# Nanobody variants against a Mycobacteriales RidA family protein

The target is a RidA family protein from Mycobacteriales.

Target sequence: MSDNTIGSPPKPSGPYSPSVRRGNLVFTAGQCGYRADKTLADGFEAQTELALENLRAALAVSDATLADVVTVNVFLTDPGQFEAMNVIYSEFFGDHQPARTTVTVTLRPGVLFEINAQAVLS

Starting nanobody, numbered sequentially along the chain: QVQLVESGGGLVQAGDSLRLSCAASGLTSGMRGAGWFRQAPGREREFVASISSDGSRTYGTDSVKGRFAISRDNAKNTMYLQMNSLKPEDTAVYYCAAIGRNADGLLDMYWGQGTQVTVSS

Predicted complex (target, then binder):
């Protein structure tokens, strides 16, 4: 059974929205591999999958889908995870290939992957 | 124990074809997203091609597009890379990699040990 329910992303842990819409433009907050109870998925691959599902949910808050995404920013804590990220990412986005920037940074404790997106509604 | 085993590498001449195979064992989920990477001497390992869990979507990097085709047979838990019109610049160790769950349910990325492909001019 697929757990691809599009509903709500995890509740923000601070003073920001999951996404903001202005006209036909949508901007998401950074999404990490948090479950609804705010625990992190175990390991890089699981966090990446969950962060991508949370991204889909954040887009849906503003009536956007993955197909509307034009740019993503990917944040990794370990550049050695780039290949695993690409395999998971490509399955998630399929044939849709938005512009992408990937950088190595320090993230909140335990967070291994973070992604945000900018979308243009038609 | 998760194992990915590549086969089908070898020494060929420019213009020849090779077919690489990657057989996976120990993944309770089978291979989910999977792909091929390669590493030439003195270079970083690079992405070559990927395939979705059900095989319906594939992606290949520009340098191999039109020449290499990735496929899979999920009944055999095996992934393939058909390499046509080989060039000397395709010389590398080719690695298969796959996302999947081990016996403990941990989702991780697993790698083979690599198979050498050498293309002479």
């Amino acid at each position: 059974m697929s757990d691809n329910t599009i509903g709500s992303p995890p509740k923000p842990s601070g003073p920001y929205s999951p996404s903001v819409r202005r006209g036909n433009l949508v901007f998401t907050a950074g999404q990490c591999g948090y479950r609804a109870d705010k625990t992190l998925a175990d390991g890089f691959e699981a966090q990446t999958e969950l962060a991508l599902e949370n991204l889909r949910a954040a887009l849906a808050v503003s009536d956007a889908t993955l197909a509307d995404v034009v740019t993503v920013n990917v944040f990794l804590t370990d550049p050695g995870q780039f290949e695993a990220m690409n395999v998971i990412y490509s399955e998630f986005f399929g044939d849709h290939q938005p512009a992408r920037t990937t950088v190595t940074v320090t993230l909140r404790p335990g967070v291994l992957f973070e992604i945000n997106a900018q979308a243009v509604l038609s | 124990q998760v194992q990915l085993v590549e086969s089908g590498g070898g020494l060929v001449q420019a213009g020849d074809s090779l077919r690489l195979s990657c057989a996976a064992s120990g993944l309770t989920s089978g291979m989910r997203g999977a792909g091929w990477f390669r590493q030439a001497p003195g270079r970083e390992r690079e992405f070559v091609a990927s395939i979705s869990s059900d095989g319906s979507r594939t992606y290949g990097t520009d340098s191999v597009k039109g020449r290499f085709a990735i496929s899979r047979d999920n009944a055999k838990n095996t992934m393939y890379l058909q390499m046509n019109s080989l060039k000397p610049e395709d010389t590398a160790v080719y690695y298969c990699a796959a996302i999947g769950r081990n016996a403990d349910g941990l989702l991780d990325m697993y790698w083979g040990q690599g198979t050498q492909v050498t293309v002479s001019s």

Every structure here was computed, and every effect on binding is a prediction from the modelled interface, not a measurement.

## 1. S52Y

Where S52Y was made in CDR2, the binder's predicted affinity slipped. Ser52 had only grazed the target's Glu91, and the tyrosine variant could not be placed reliably on the target. A bulky ring may not fit at this spot, though no dependable model showed a clash. The starting design remained the parent.

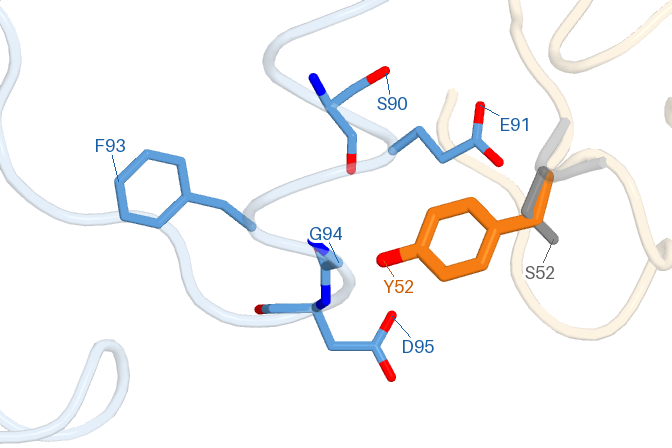
S52Y laid onto the parent's pose near target Ser90, Glu91, Phe93, Gly94 and Asp95, with the old side chain gray, the new one orange and target residues blue. Dashes in these pictures mark polar contacts in a single prediction; the text goes by what most predictions agree on, which may be fewer bonds.

## 2. D108G

Versus the parent, the D108G variant was predicted to be a far stronger binder. Asp108 in CDR3 had held a negative charge close to the target's Glu45, whereas glycine made only slight contact there. Removing that repulsion was the likely benefit, although glycine's backbone freedom may also have helped. Elsewhere, the binder's Phe47 came to rest on target Asn86, and its Thr58 formed a backbone-to-backbone hydrogen bond with target Asp95. This variant became the parent.

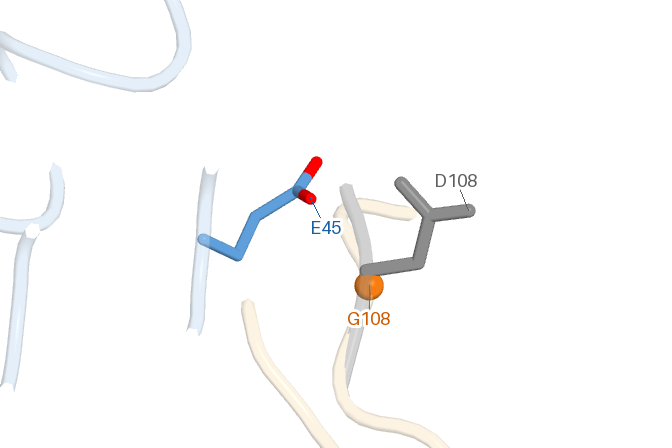
D108G beside target Glu45.

## 3. R32N

Here is what R32N did: it sharply lowered predicted affinity. Arg32 in CDR1 had formed a salt bridge with Glu49 on a target helix. Asparagine is shorter and neutral, so it cannot supply that charge pairing, and the variant had no trustworthy binding mode. The bridge appeared to be an anchor, and Arg32 was kept.

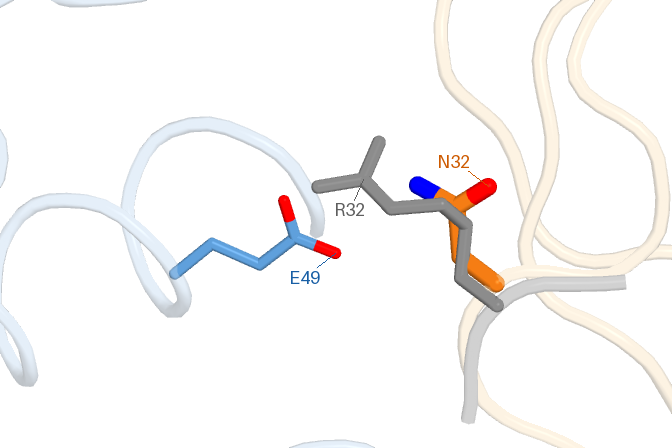
R32N beside target Glu49.

## 4. G33P

With G33P in CDR1, modelled affinity climbed. Gly33 had made a backbone hydrogen bond to the target's Glu91. Proline, which has no backbone NH to donate, lost that bond but lay against target Val87 and Glu91. The added nonpolar contact, perhaps together with a stiffer loop, seemed to outweigh the loss. Pro33 was carried forward alongside Gly108.

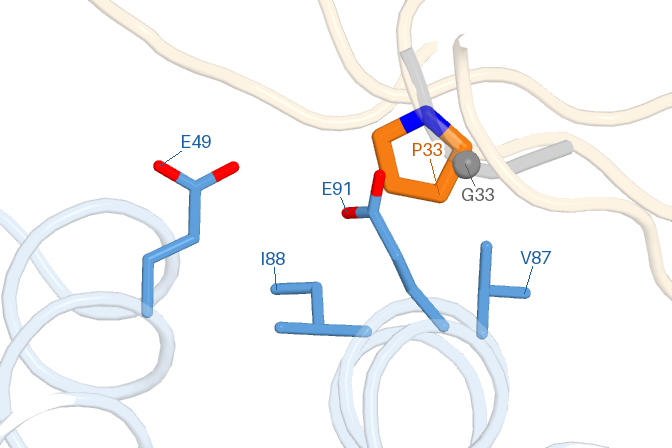
G33P among target Glu49, Val87, Ile88 and Glu91.

## 5. S53E

Against the parent, the S53E variant was expected to bind far more weakly. Ser53 in CDR2 had hydrogen-bonded to the target's Glu91 through both its backbone and its hydroxyl. Glutamate kept only the backbone bond and brought a negative charge to an already acidic site, which probably accounted for the drop. A new contact between the binder's Tyr59 and target Ser90 did not compensate, and the substitution was discarded.

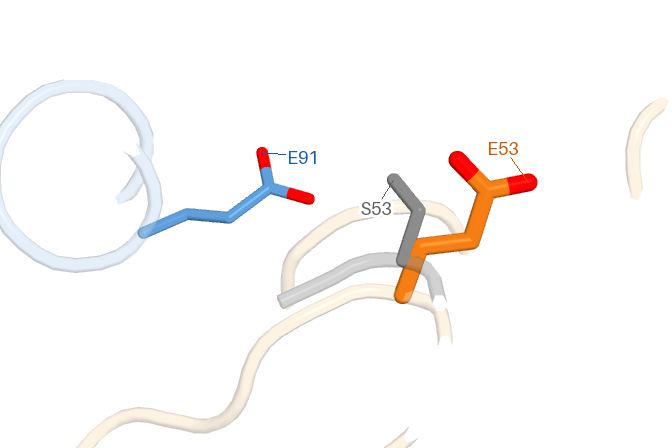
S53E beside target Glu91.

## 6. S53D

S53D steeply reduced the binder's computed affinity. Aspartate lost both of serine's hydrogen bonds and placed its carboxylate near that of the target's Glu91. The binder's Tyr59 again picked up target Ser90. Taken together, the two acidic variants suggested that position 53 needs to donate a hydrogen bond to Glu91 without repelling it. Ser53 stayed.

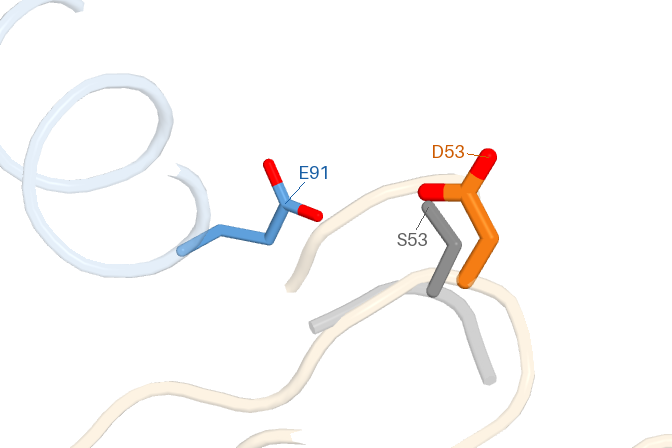
S53D beside target Glu91.

## 7. Y59T

Where Y59T was made in CDR2, predicted affinity fell. Tyr59 had leaned on the target's Gln97. Threonine instead hydrogen-bonded to target Asp95 and Gln97, while the binder's Phe47 lost contact with target Asn86. Polar bonds at a surface must compete with water, and these may have been worth less than the packing of a broad ring. The parent was unchanged.

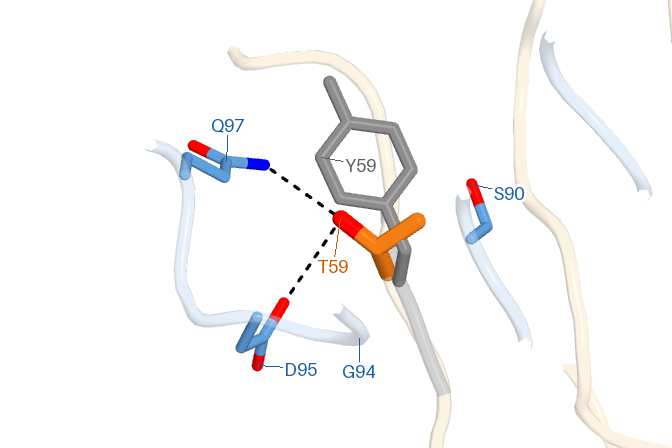
Y59T near target Ser90, Gly94, Asp95 and Gln97.

## 8. R32F

Compared with the parent, the R32F variant was predicted to be a much weaker binder. Phenylalanine offered bulk but no charge for the target's Glu49, and modelling did not settle on a credible complex. Both a small polar residue and a large aromatic one had now fallen short here, pointing to arginine's salt bridge as the feature that mattered. Arg32 was retained.

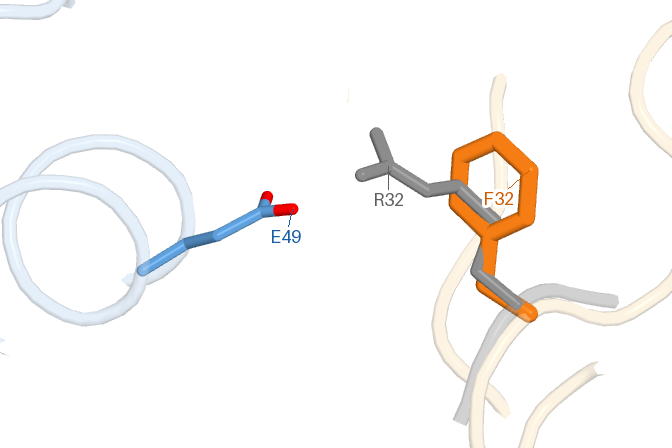
R32F beside target Glu49.

## 9. A34E

The effect of A34E in CDR1 was a large drop in predicted affinity. Ala34 had been in marginal contact with the target's Val87, and the glutamate variant's position on the target was uncertain. A long acidic side chain would plausibly be unwelcome near nonpolar Val87 and acidic Glu91, or it might have disturbed the nanobody's own packing. Alanine stayed.

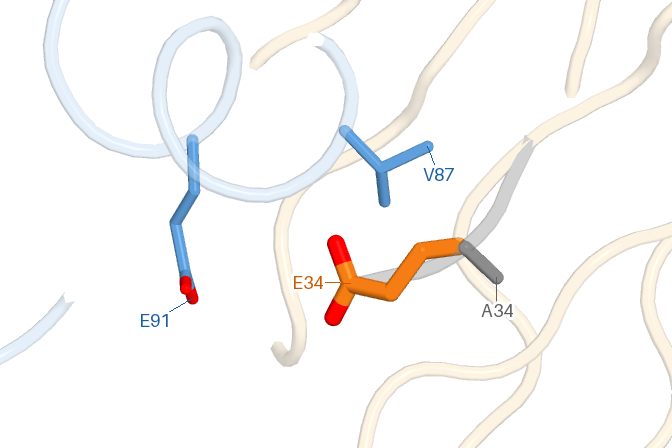
A34E laid onto the parent's pose near target Val87 and Glu91.

## 10. L107D

With L107D in CDR3, computed affinity declined. Leu107 had nestled against Glu45, Ala46 and Glu49 on a target helix, while aspartate merely brushed the target's Asp42. The changes spread across the interface: the binder's Pro33 left target Val87, and Ser53 lost both hydrogen bonds to target Glu91, although Phe47 and Tyr59 gained contact with target Ser90. Losing leucine's nonpolar surface and adding an acid among acids probably shifted the whole binder. The variant was set aside.

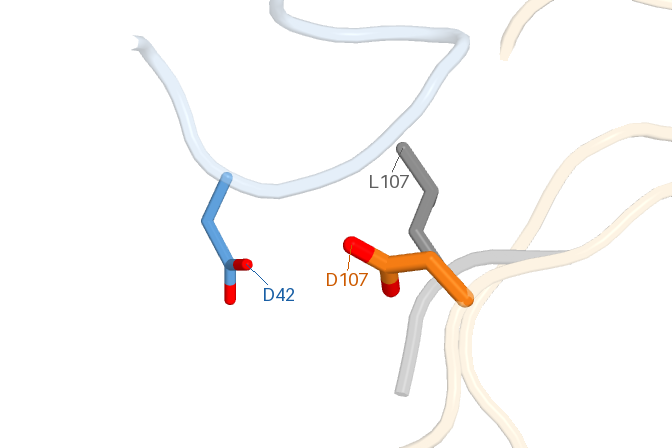
L107D near target Asp42, with the parent laid onto the variant's pose.

## 11. Y59W

Versus the parent, the Y59W variant was predicted to be the stronger binder. Where tyrosine had rested on the target's Gln97, tryptophan spread across Ser90, Glu91 and Gly94 and hydrogen-bonded to the Gly94 backbone. The indole appeared to suit this helix end by combining a wide face with a hydrogen-bond donor, consistent with the decline seen with the smaller threonine.

The binder's Arg57 also gained a salt bridge with target Asp95, which may have contributed. In exchange, binder Phe37 and Phe47 lost their contacts with target Val87 and Asn86, respectively, and binder Ser50 lost a hydrogen bond to target Ser90. Trp59 joined Pro33 and Gly108 in the parent.

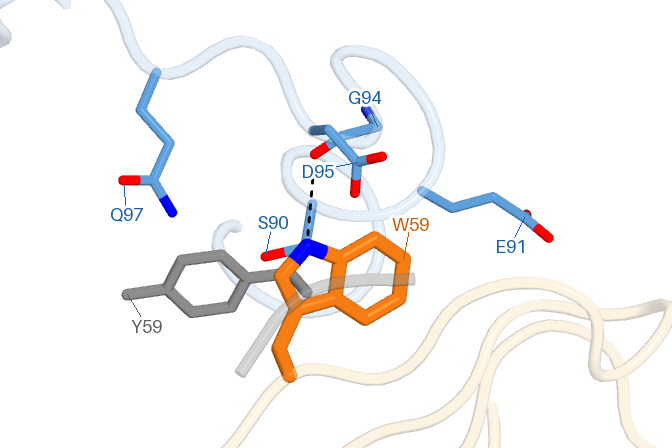
Y59W near target Ser90, Glu91, Gly94, Asp95 and Gln97.

## 12. L106W

L106W in CDR3 left predicted affinity about the same. Leu106 had sat against Asp42 in a target loop, and tryptophan extended that contact to Gly43. The extra surface brought no clear benefit, perhaps because it lay at the edge of the interface. The parent kept Leu106.

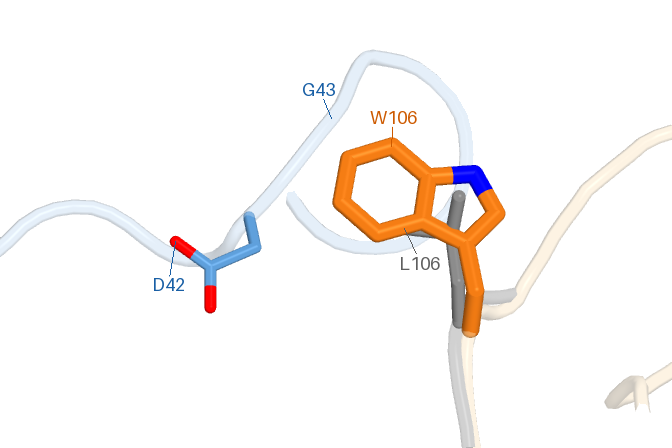
L106W beside target Asp42 and Gly43.

## 13. L107R

Where L107R was made, modelled affinity plunged. A positive charge might have seemed a good match for the target's Glu45 and Glu49, but the variant yielded no reliable complex. With both aspartate and arginine disfavored, leucine's value probably lay in its nonpolar fit against target Ala46 and the hydrocarbon stems of those glutamates. Leu107 stayed.

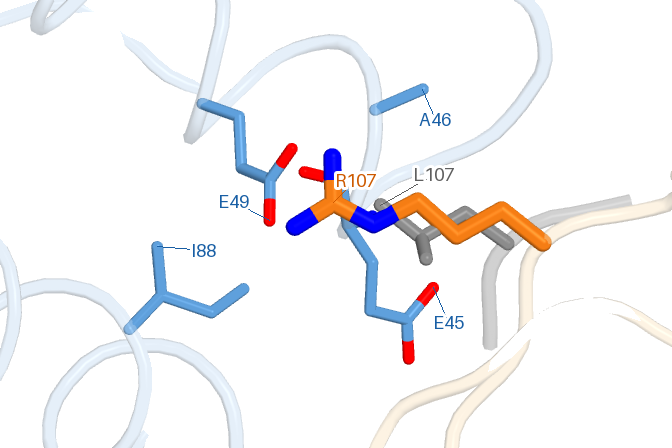
L107R laid onto the parent's pose near target Glu45, Ala46, Glu49 and Ile88.

## 14. G108D

Relative to the parent, the G108D variant was expected to be a far weaker binder. Restoring the original aspartate, where glycine had only skimmed the target's Glu45, left the binding mode unresolved. This agreed with the repulsion inferred earlier and indicated that Pro33 and Trp59 could not offset the cost of an aspartate here. Gly108 was kept.

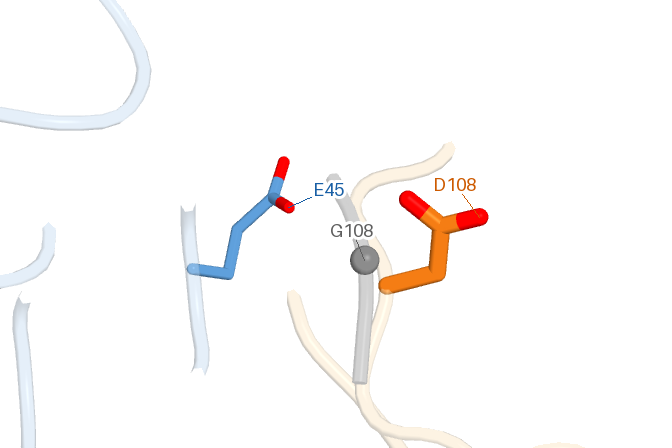
G108D laid onto the parent's pose beside target Glu45.

## 15. L106F

L106F kept computed affinity essentially unchanged. Like tryptophan, phenylalanine preserved leucine's contact with the target's Asp42 and added Gly43. The position seemed to tolerate aromatic rings without rewarding them, and Leu106 remained.

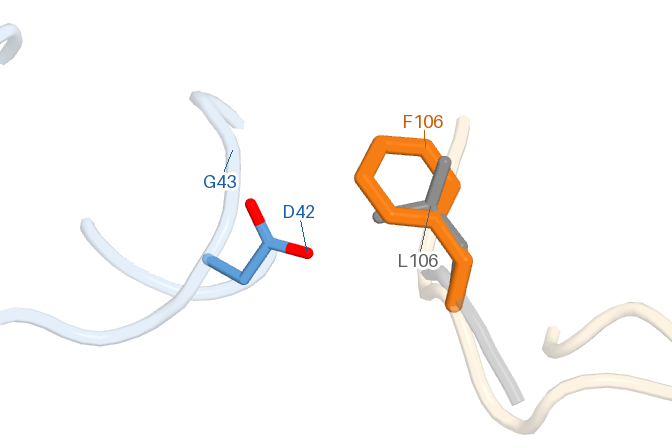
L106F beside target Asp42 and Gly43.

## The final design

The best design was the parent from variant 11, carrying G33P, Y59W and D108G. It was predicted to bind far better than the starting nanobody, and its interface was modelled with confidence.

Final sequence: QVQLVESGGGLVQAGDSLRLSCAASGLTSGMRPAGWFRQAPGREREFVASISSDGSRTWGTDSVKGRFAISRDNAKNTMYLQMNSLKPEDTAVYYCAAIGRNADGLLGMYWGQGTQVTVSS

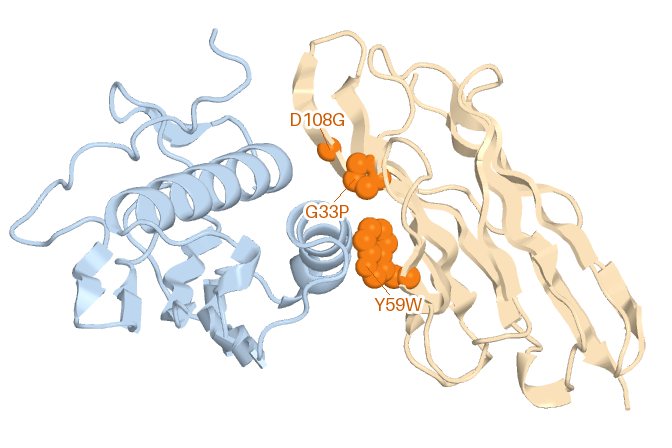
The whole final complex, with the target pale blue, the binder pale orange and the side chains that differ from the start as orange spheres.

## What this target wants from a binder

The predictions favored a binder that met this acidic, largely helical surface with well-placed positive charges, hydrogen-bond donors and nonpolar packing. On the binder, that meant arginine at 32 for target Glu49, serine at 53 for Glu91, and leucine at 107 against Glu45, Ala46 and Glu49. They also favored proline at 33 against target Val87 and Glu91, tryptophan at 59 across Ser90, Glu91 and Gly94, and glycine at 108 beside Glu45.

Other contacts supported the final model but were never tested by substitution. The binder's Arg45 and Arg57 formed salt bridges with target Glu83 and Asp95, respectively. Its Phe37, Met109 and Trp111 gathered around target Glu83, Met109 also made a backbone hydrogen bond to target Glu45, and Ile99 lay against target Ile88.

The predictions argued against acidic residues at binder positions 34, 53, 107 and 108, against giving up the charge at 32, and against a small residue such as threonine at 59. Positive charge was no general remedy, as arginine at 107 showed. Extra bulk depended on location: it was disfavored at 52, made little difference at 106, and was favored at 59.